# Designing a nanobody against ribonuclease H

Our target is a ribonuclease H from Pseudomonadota, an enzyme that cuts the RNA strand of RNA–DNA hybrids. The site is a mostly helical surface bordered by loops, rich in charged and polar side chains.

Here is the target: MSQKLIIYTDGACKGNPGAGGWGAILIYGETIKELNGYAKETTNNRMELTAVIEALKILKRSCEIIIYTDSKYVKQGITEWIDGWIKKNWKNVKNPDLWQELHQLVNQHHIEWQWVKGHSGNFYNERADELANLAIVNNNEK

And here is our binder, the starting nanobody: EVQLVESGGGLVQAGGSLRLSCVASGITRPIYLMAWYRQPPGNERDWVATILGDTIHNADSVKGRFTVSRDNAKNTLYLQMNSLEPEDTATYYCWDGINRIWGQGTLVTVSS

Co-folded model of the target and the binder:
């Protein structure tokens, strides 16, 4: 019986646009991997997308995955809008570069998407947020 | 460290052509994910085109007029712009999806 990979993601941005960061936590059984990254000029929505993209990019094979996000933008895009966006060749779509990349990545895996309420007290969601903000702090002081 | 430098912008008459270059320094692998955006004066940055692997996506507003290509030996992404119109006036930026960075931009002005 294959074990599912659990991923929590979050993005943060100081301004819109502004300096931003993203965080991701990958959980497979008892193994936990934390990722984060910085972008000098970005938006909150680009960081929310980037967190999911970067978490998926490190995977070496097709996986059974549950992804938790508190981003309504990511949730609605992937569950409601993506097929329509593709059909209209991304007309009037924000961040089509990132959506094009994400779409390619999600097709490599079996993904269940779960929305996490922002103030639910979920430890991993809060840690992903912390990682995103840490990326900003660490790069703003350098 | 990866840096992106756009060039090739300038003043051109409507109906004319320009070729923009985006040179990526510090990349040791073939160009995989890059994009062109443009920012008209006083407006938001708009998506123009994406190269993702062997697939190229173009915004409908430039389809048939603008062509994206790459030269991996030179670490350079190109944007060939034909049949330019005044509404194409903007600062053009390249974006690298591997390192998630922007270039500084090159100004294109299309006069009537």
């Amino acid at each position: 019986m294959s074990q599912k990979l659990i991923i929590y993601t979050d993005g943060a941005c100081k301004g819109n646009p502004g300096a931003g960061g993203w965080g991701a936590i990958l959980i497979y059984g008892e193994t936990i991997k934390e990722l984060n990254g910085y972008a000098k000029e970005t938006t909150n929505n680009r960081m929310e997308l980037t967190a999911v993209i970067e978490a998926l990019k490190i995977l070496k094979r097709s996986c059974e995955i549950i992804i938790y996000t508190d981003s309504k933008y990511v949730k609605q895009g992937i569950t409601e809008w993506i097929d329509g966006w593709i059909k209209k060749n991304w007309k009037n779509v924000k961040n089509p570069d990132l959506w094009q990349e994400l779409h390619q990545l999600v097709n490599q895996h079996h993904i269940e998407w779960q929305w996490v309420k922002g103030h639910s007290g979920n430890f991993y969601n809060e840690r992903a947020d912390e990682l995103a903000n840490l990326a900003i702090v660490n790069n703003n002081e350098k | 460290e990866v840096q992106l430098v756009e060039s090739g912008g300038g003043l051109v008459q409507a109906g004319g052509s320009l070729r923009l270059s985006c040179v990526a320094s510090g990349i040791t692998r073939p160009i995989y994910l890059m994009a062109w955006y443009r920012q008209p004066p006083g407006n938001e940055r708009d998506w123009v085109a994406t190269i993702l692997g062997d697939t190229i996506h173009n915004a409908d507003s430039v389809k048939g007029r603008f062509t994206v290509s790459r030269d991996n030996a030179k670490n350079t992404l190109y944007l060939q712009m034909n049949s330019l119109e005044p509404e194409d006036t903007a600062t053009y930026y390249c974006w690298d999806g591997i390192n998630r960075i922007w270039g500084q931009g090159t100004l294109v002005t299309v006069s009537s």

Every structure and binding effect described here is a computed prediction, and nothing has been measured. Residues are numbered sequentially along each chain, without an antibody scheme.

At the outset, the binder's three CDRs gather around the target helix carrying D97, Q100, E101 and Q104. Its framework joins in and also reaches the neighbouring loops. Each variant is built from, and compared with, the best design so far, which we call the current lead.

1. We begin in CDR2 with T50H+L52N. Binder T50 rests against target D97 and hydrogen-bonds to target Q100, while binder L52 lies across target Q100 and Q104. The pair is predicted to be severely damaging. No reliable binding arrangement emerges, so we can only infer why: histidine may be too bulky, and asparagine gives up leucine's nonpolar surface.

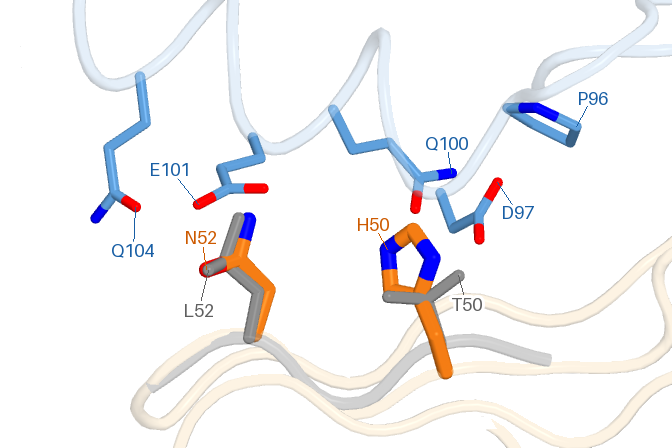
T50H+L52N is laid onto the lead's pose near target D97, Q100 and Q104, with old side chains gray, new ones orange and target residues blue. Each close-up shows one of several predicted models, with close polar atoms joined by dashes; the discussion ignores those that don't recur across predictions.

2. Now take L33P+T50I. Binder L33, in CDR1, leans on target E101, and binder T50 has its hydrogen bond to target Q100. This too is predicted to be highly damaging, with the nanobody's placement uncertain. Proline could distort the backbone, and isoleucine lacks threonine's hydrogen-bonding hydroxyl. Either might be responsible.

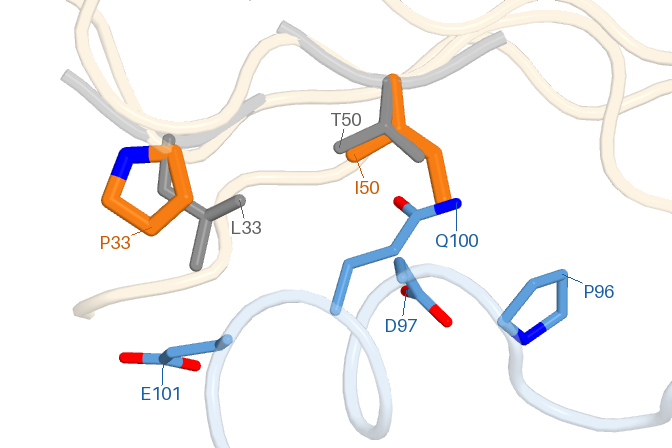
L33P+T50I is overlaid on the lead's pose beside target D97, Q100 and E101.

3. H57L+W95Y alters a CDR2 histidine touching target Q100 and a CDR3 tryptophan lying against target D97 and L98. The predicted effect is strongly damaging. We have no dependable new contacts to inspect, but tyrosine's smaller ring may cover this patch less fully, and leucine removes a polar group beside a glutamine.

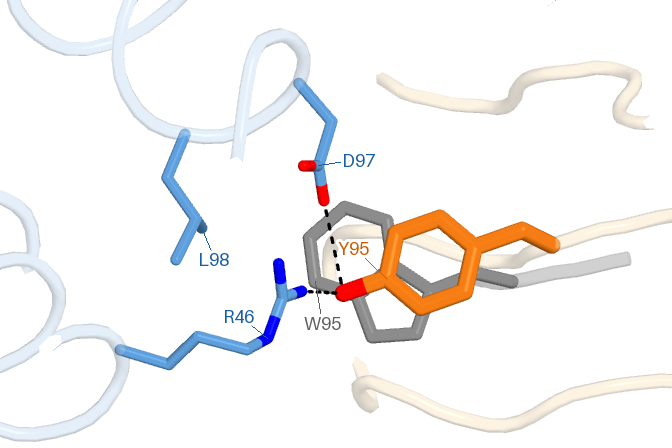
W95Y is shown with target R46, D97 and L98.

4. In H57N+R100D, the histidine beside target Q100 changes along with a CDR3 arginine. Binder R100 touches the target's T50 and forms salt bridges with target E54 and E101, although the target's positive K57 is nearby. The variant is predicted to be very damaging, and its pose is unresolved. A plausible reason is that aspartate brings negative charge toward those glutamates, turning attraction into repulsion.

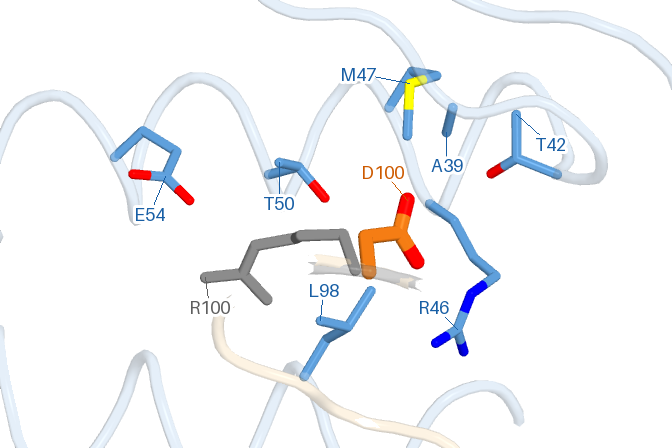
R100D is placed on the lead's pose near target T50, E54 and L98.

5. Consider N58T+I98E. Binder N58 has a backbone hydrogen bond with target N89, and binder I98, in CDR3, only grazes target K57. Together the changes are predicted to be severely damaging. There is no trustworthy complex, and the old contacts don't explain the loss, since a backbone bond can often survive a new side chain.

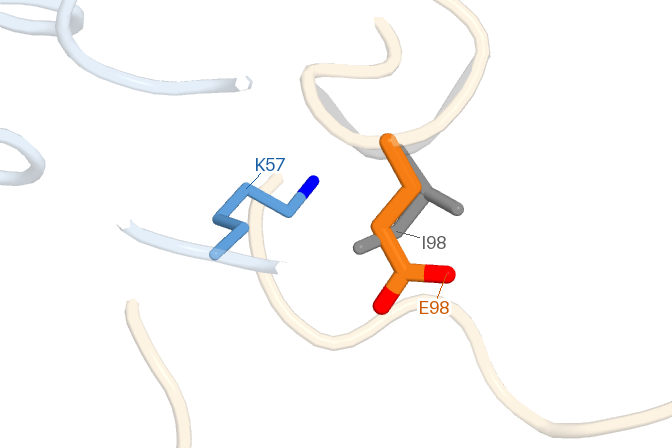
I98E is superimposed on the lead's pose next to target K57.

6. L52V+N58D changes the leucine against target Q100 and Q104 and the asparagine bonded to target N89. Here the prediction is heavily damaging, with no settled pose. The shorter valine may fall short of the helix, though the added charge at binder position 58 could also matter.

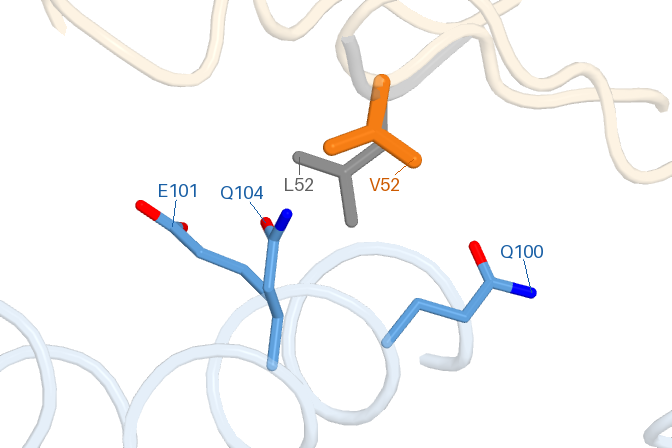
L52V is set onto the lead's pose by target Q100, E101 and Q104.

7. With T50L+H57L, we replace binder residues that both touch target Q100, the threonine also meeting target D97. The combination is predicted to be highly damaging. Its geometry is uncertain, but leucine side chains cannot hydrogen-bond, so they may be poor partners for this polar patch.

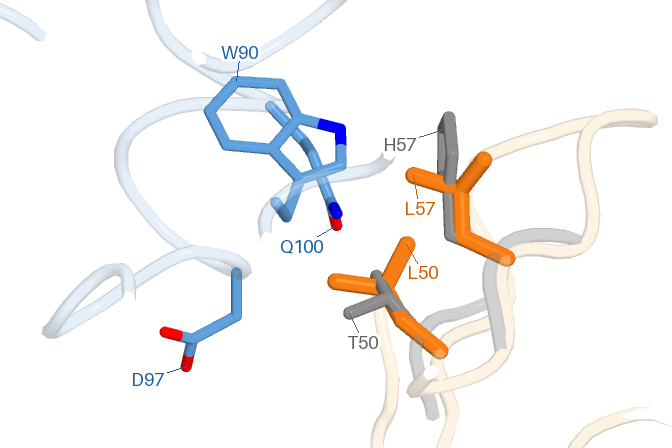
T50L+H57L is drawn on the lead's pose with target W90, D97 and Q100.

8. Y32D+L52G involves the neighbours of target Q104. Binder Y32, in CDR1, hydrogen-bonds to it, and binder L52 sits against both it and target Q100. The result is predicted to be strongly damaging, and no clear docking emerges. Glycine removes the side chain altogether and may loosen CDR2, although we cannot separate that from the aspartate's effect.

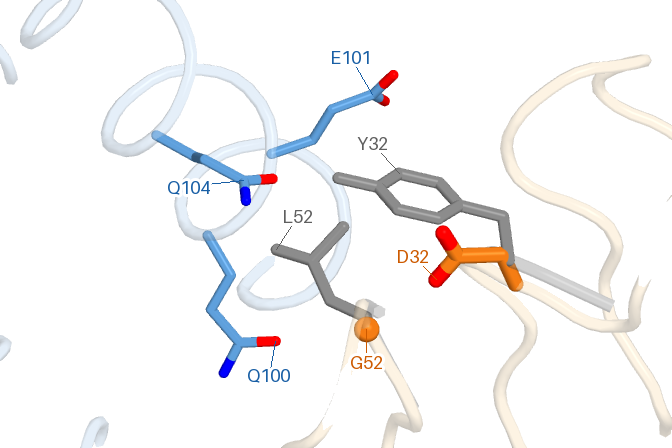
Y32D+L52G is overlaid on the lead's pose near target Q100, E101 and Q104.

9. L52F+W95F puts phenylalanine in place of the leucine on target Q100 and Q104 and the tryptophan on target D97 and L98. It is predicted to be very damaging, leaving the complex ill defined. Both positions remain hydrophobic, which suggests that size and shape matter for at least one of them.

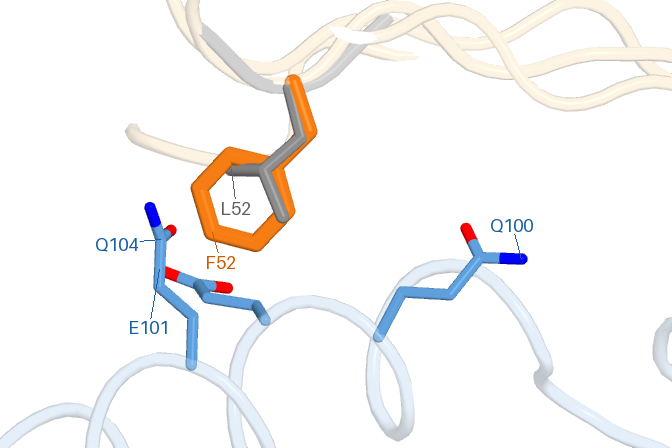
L52F is laid onto the lead's pose beside target Q100, E101 and Q104.

10. Next comes L33Y+W95N, where the old leucine meets target E101 and the tryptophan covers target D97 and L98. These changes are predicted to be severely damaging. Without a credible pose, we can only suggest that tyrosine crowds the helix or that asparagine leaves a gap where the large ring was.

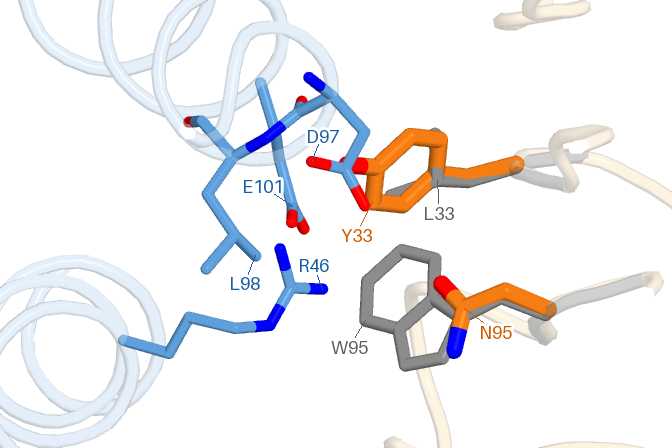
L33Y+W95N is placed on the lead's pose among target R46, D97, L98 and E101.

11. Y32N+I98E replaces the tyrosine bonded to target Q104 and the isoleucine that brushes target K57. The pair is predicted to be advantageous and becomes the current lead. Binder N32 has no lasting target contact, while binder E98 forms a salt bridge with target K57, albeit near the target's negative E101. Elsewhere, binder L52 trades target Q100 for E101, binder D60 settles against target N89, and binder W95 reaches target R46. The salt bridge or this repacking may supply the gain. But remember that I98E also appears in variant 5, so it does not guarantee a benefit.

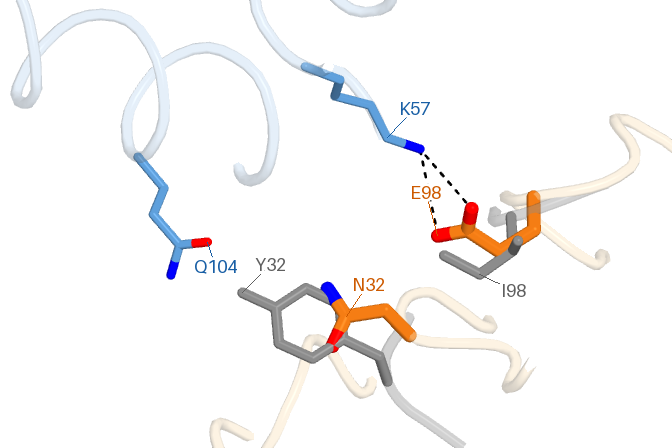
Y32N+I98E is shown with target K57 and Q104.

12. From this lead we try L52S+E98W. Binder L52 now rests on target E101, and binder E98 pairs with target K57. The predicted effect is highly damaging, with no reliable placement. Serine offers little packing surface and tryptophan cannot form the salt bridge, so both may contribute.

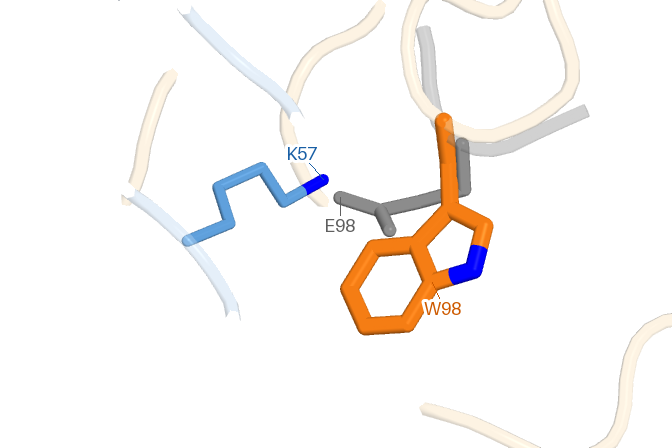
E98W is superimposed on the lead's pose next to target K57.

13. L33H+E98Q changes the leucine against target E101 and the glutamate lying near both target K57 and E101. This variant is predicted to be advantageous, and we carry it forward, with Y32N retained, as the current lead. Binder H33 still presses against target E101, but now hydrogen-bonds to it and to the backbone of target D97. Binder Q98 makes no persistent contact, and binder L52 regains target Q100. Histidine probably satisfies polar groups that leucine could only cover, while glutamine may relieve repulsion from target E101 at the price of the salt bridge. Neither change is tested alone.

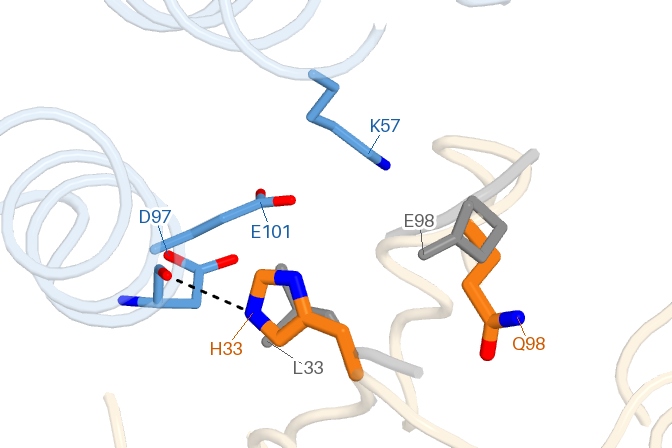
L33H+E98Q is shown with target K57, D97 and E101.

14. H33L+R100I exchanges the histidine bonded to target D97 and E101 and the arginine paired with target E54 and E101. It is predicted to be heavily damaging, and the pose becomes uncertain. Likely these nonpolar replacements leave the acidic patch without its hydrogen-bond and charge partners.

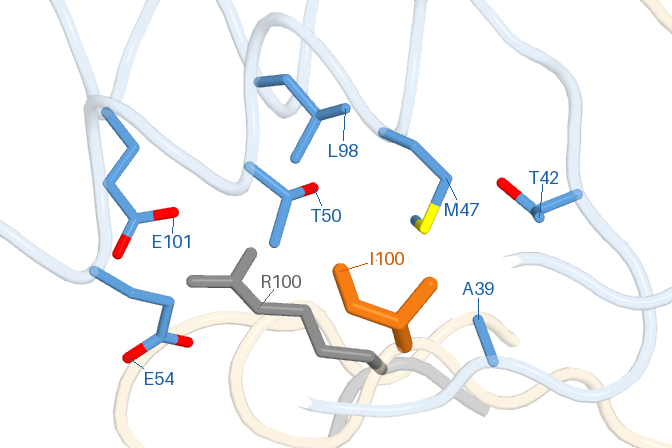
R100I is set onto the lead's pose near target T50, E54 and E101.

15. H33L+L52I changes that same histidine and the leucine spanning target Q100, E101 and Q104. The prediction is strongly damaging, with no convincing complex. Losing histidine's hydrogen bonds may hurt, but earlier leads manage with leucine there, so isoleucine's different branching at binder position 52 is also a suspect.

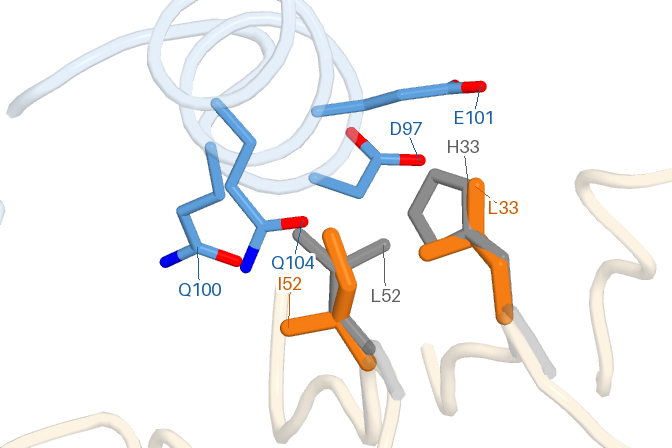
H33L+L52I is overlaid on the lead's pose with target D97, Q100, E101 and Q104.

The best design overall is variant 13, which carries Y32N+L33H+I98Q relative to the start. Together these changes are predicted to be greatly advantageous, though confidence in the modelled interface is only moderate.

Its sequence is: EVQLVESGGGLVQAGGSLRLSCVASGITRPINHMAWYRQPPGNERDWVATILGDTIHNADSVKGRFTVSRDNAKNTLYLQMNSLEPEDTATYYCWDGQNRIWGQGTLVTVSS

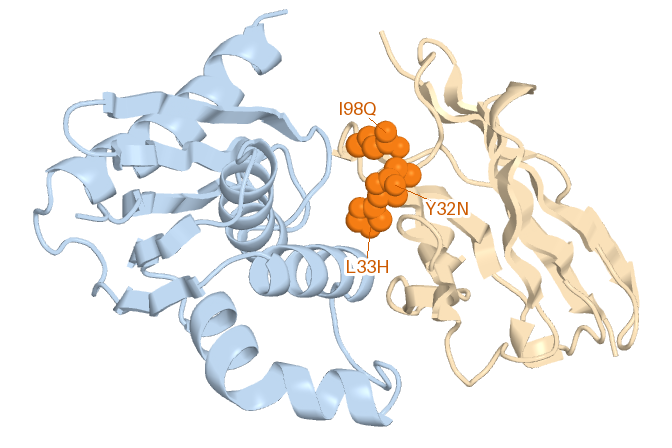
The whole final complex shows the target in pale blue and the binder in pale orange, with side chains that differ from the start as orange spheres.

So what does this target want? Because the changes come in pairs, advice on single positions is inference. The predictions favor polar partners for its acidic residues: histidine at binder position 33 for target D97 and E101, and arginine at binder position 100 for target E54 and E101. They favor keeping binder W95 over target D97 and L98, binder T50 and H57 beside target Q100, and binder L52 along the helix. Binder positions 32 and 98 can hold neutral amides with no steady contact.

Around this centre, binder N58 and D60 meet target N89. In the framework, binder Y37 meets target D97, binder E44 pairs with target K94, binder R45 and W102 engage target E41, and binder W47 covers target W90 and P96. Those framework residues are never varied, so their importance is untested.

The predictions disfavor variants that remove the positive charge at binder position 100, shrink binder W95, enlarge binder T50, or replace binder H57 or N58. The same goes for every replacement tried for binder L52, even one as similar as isoleucine.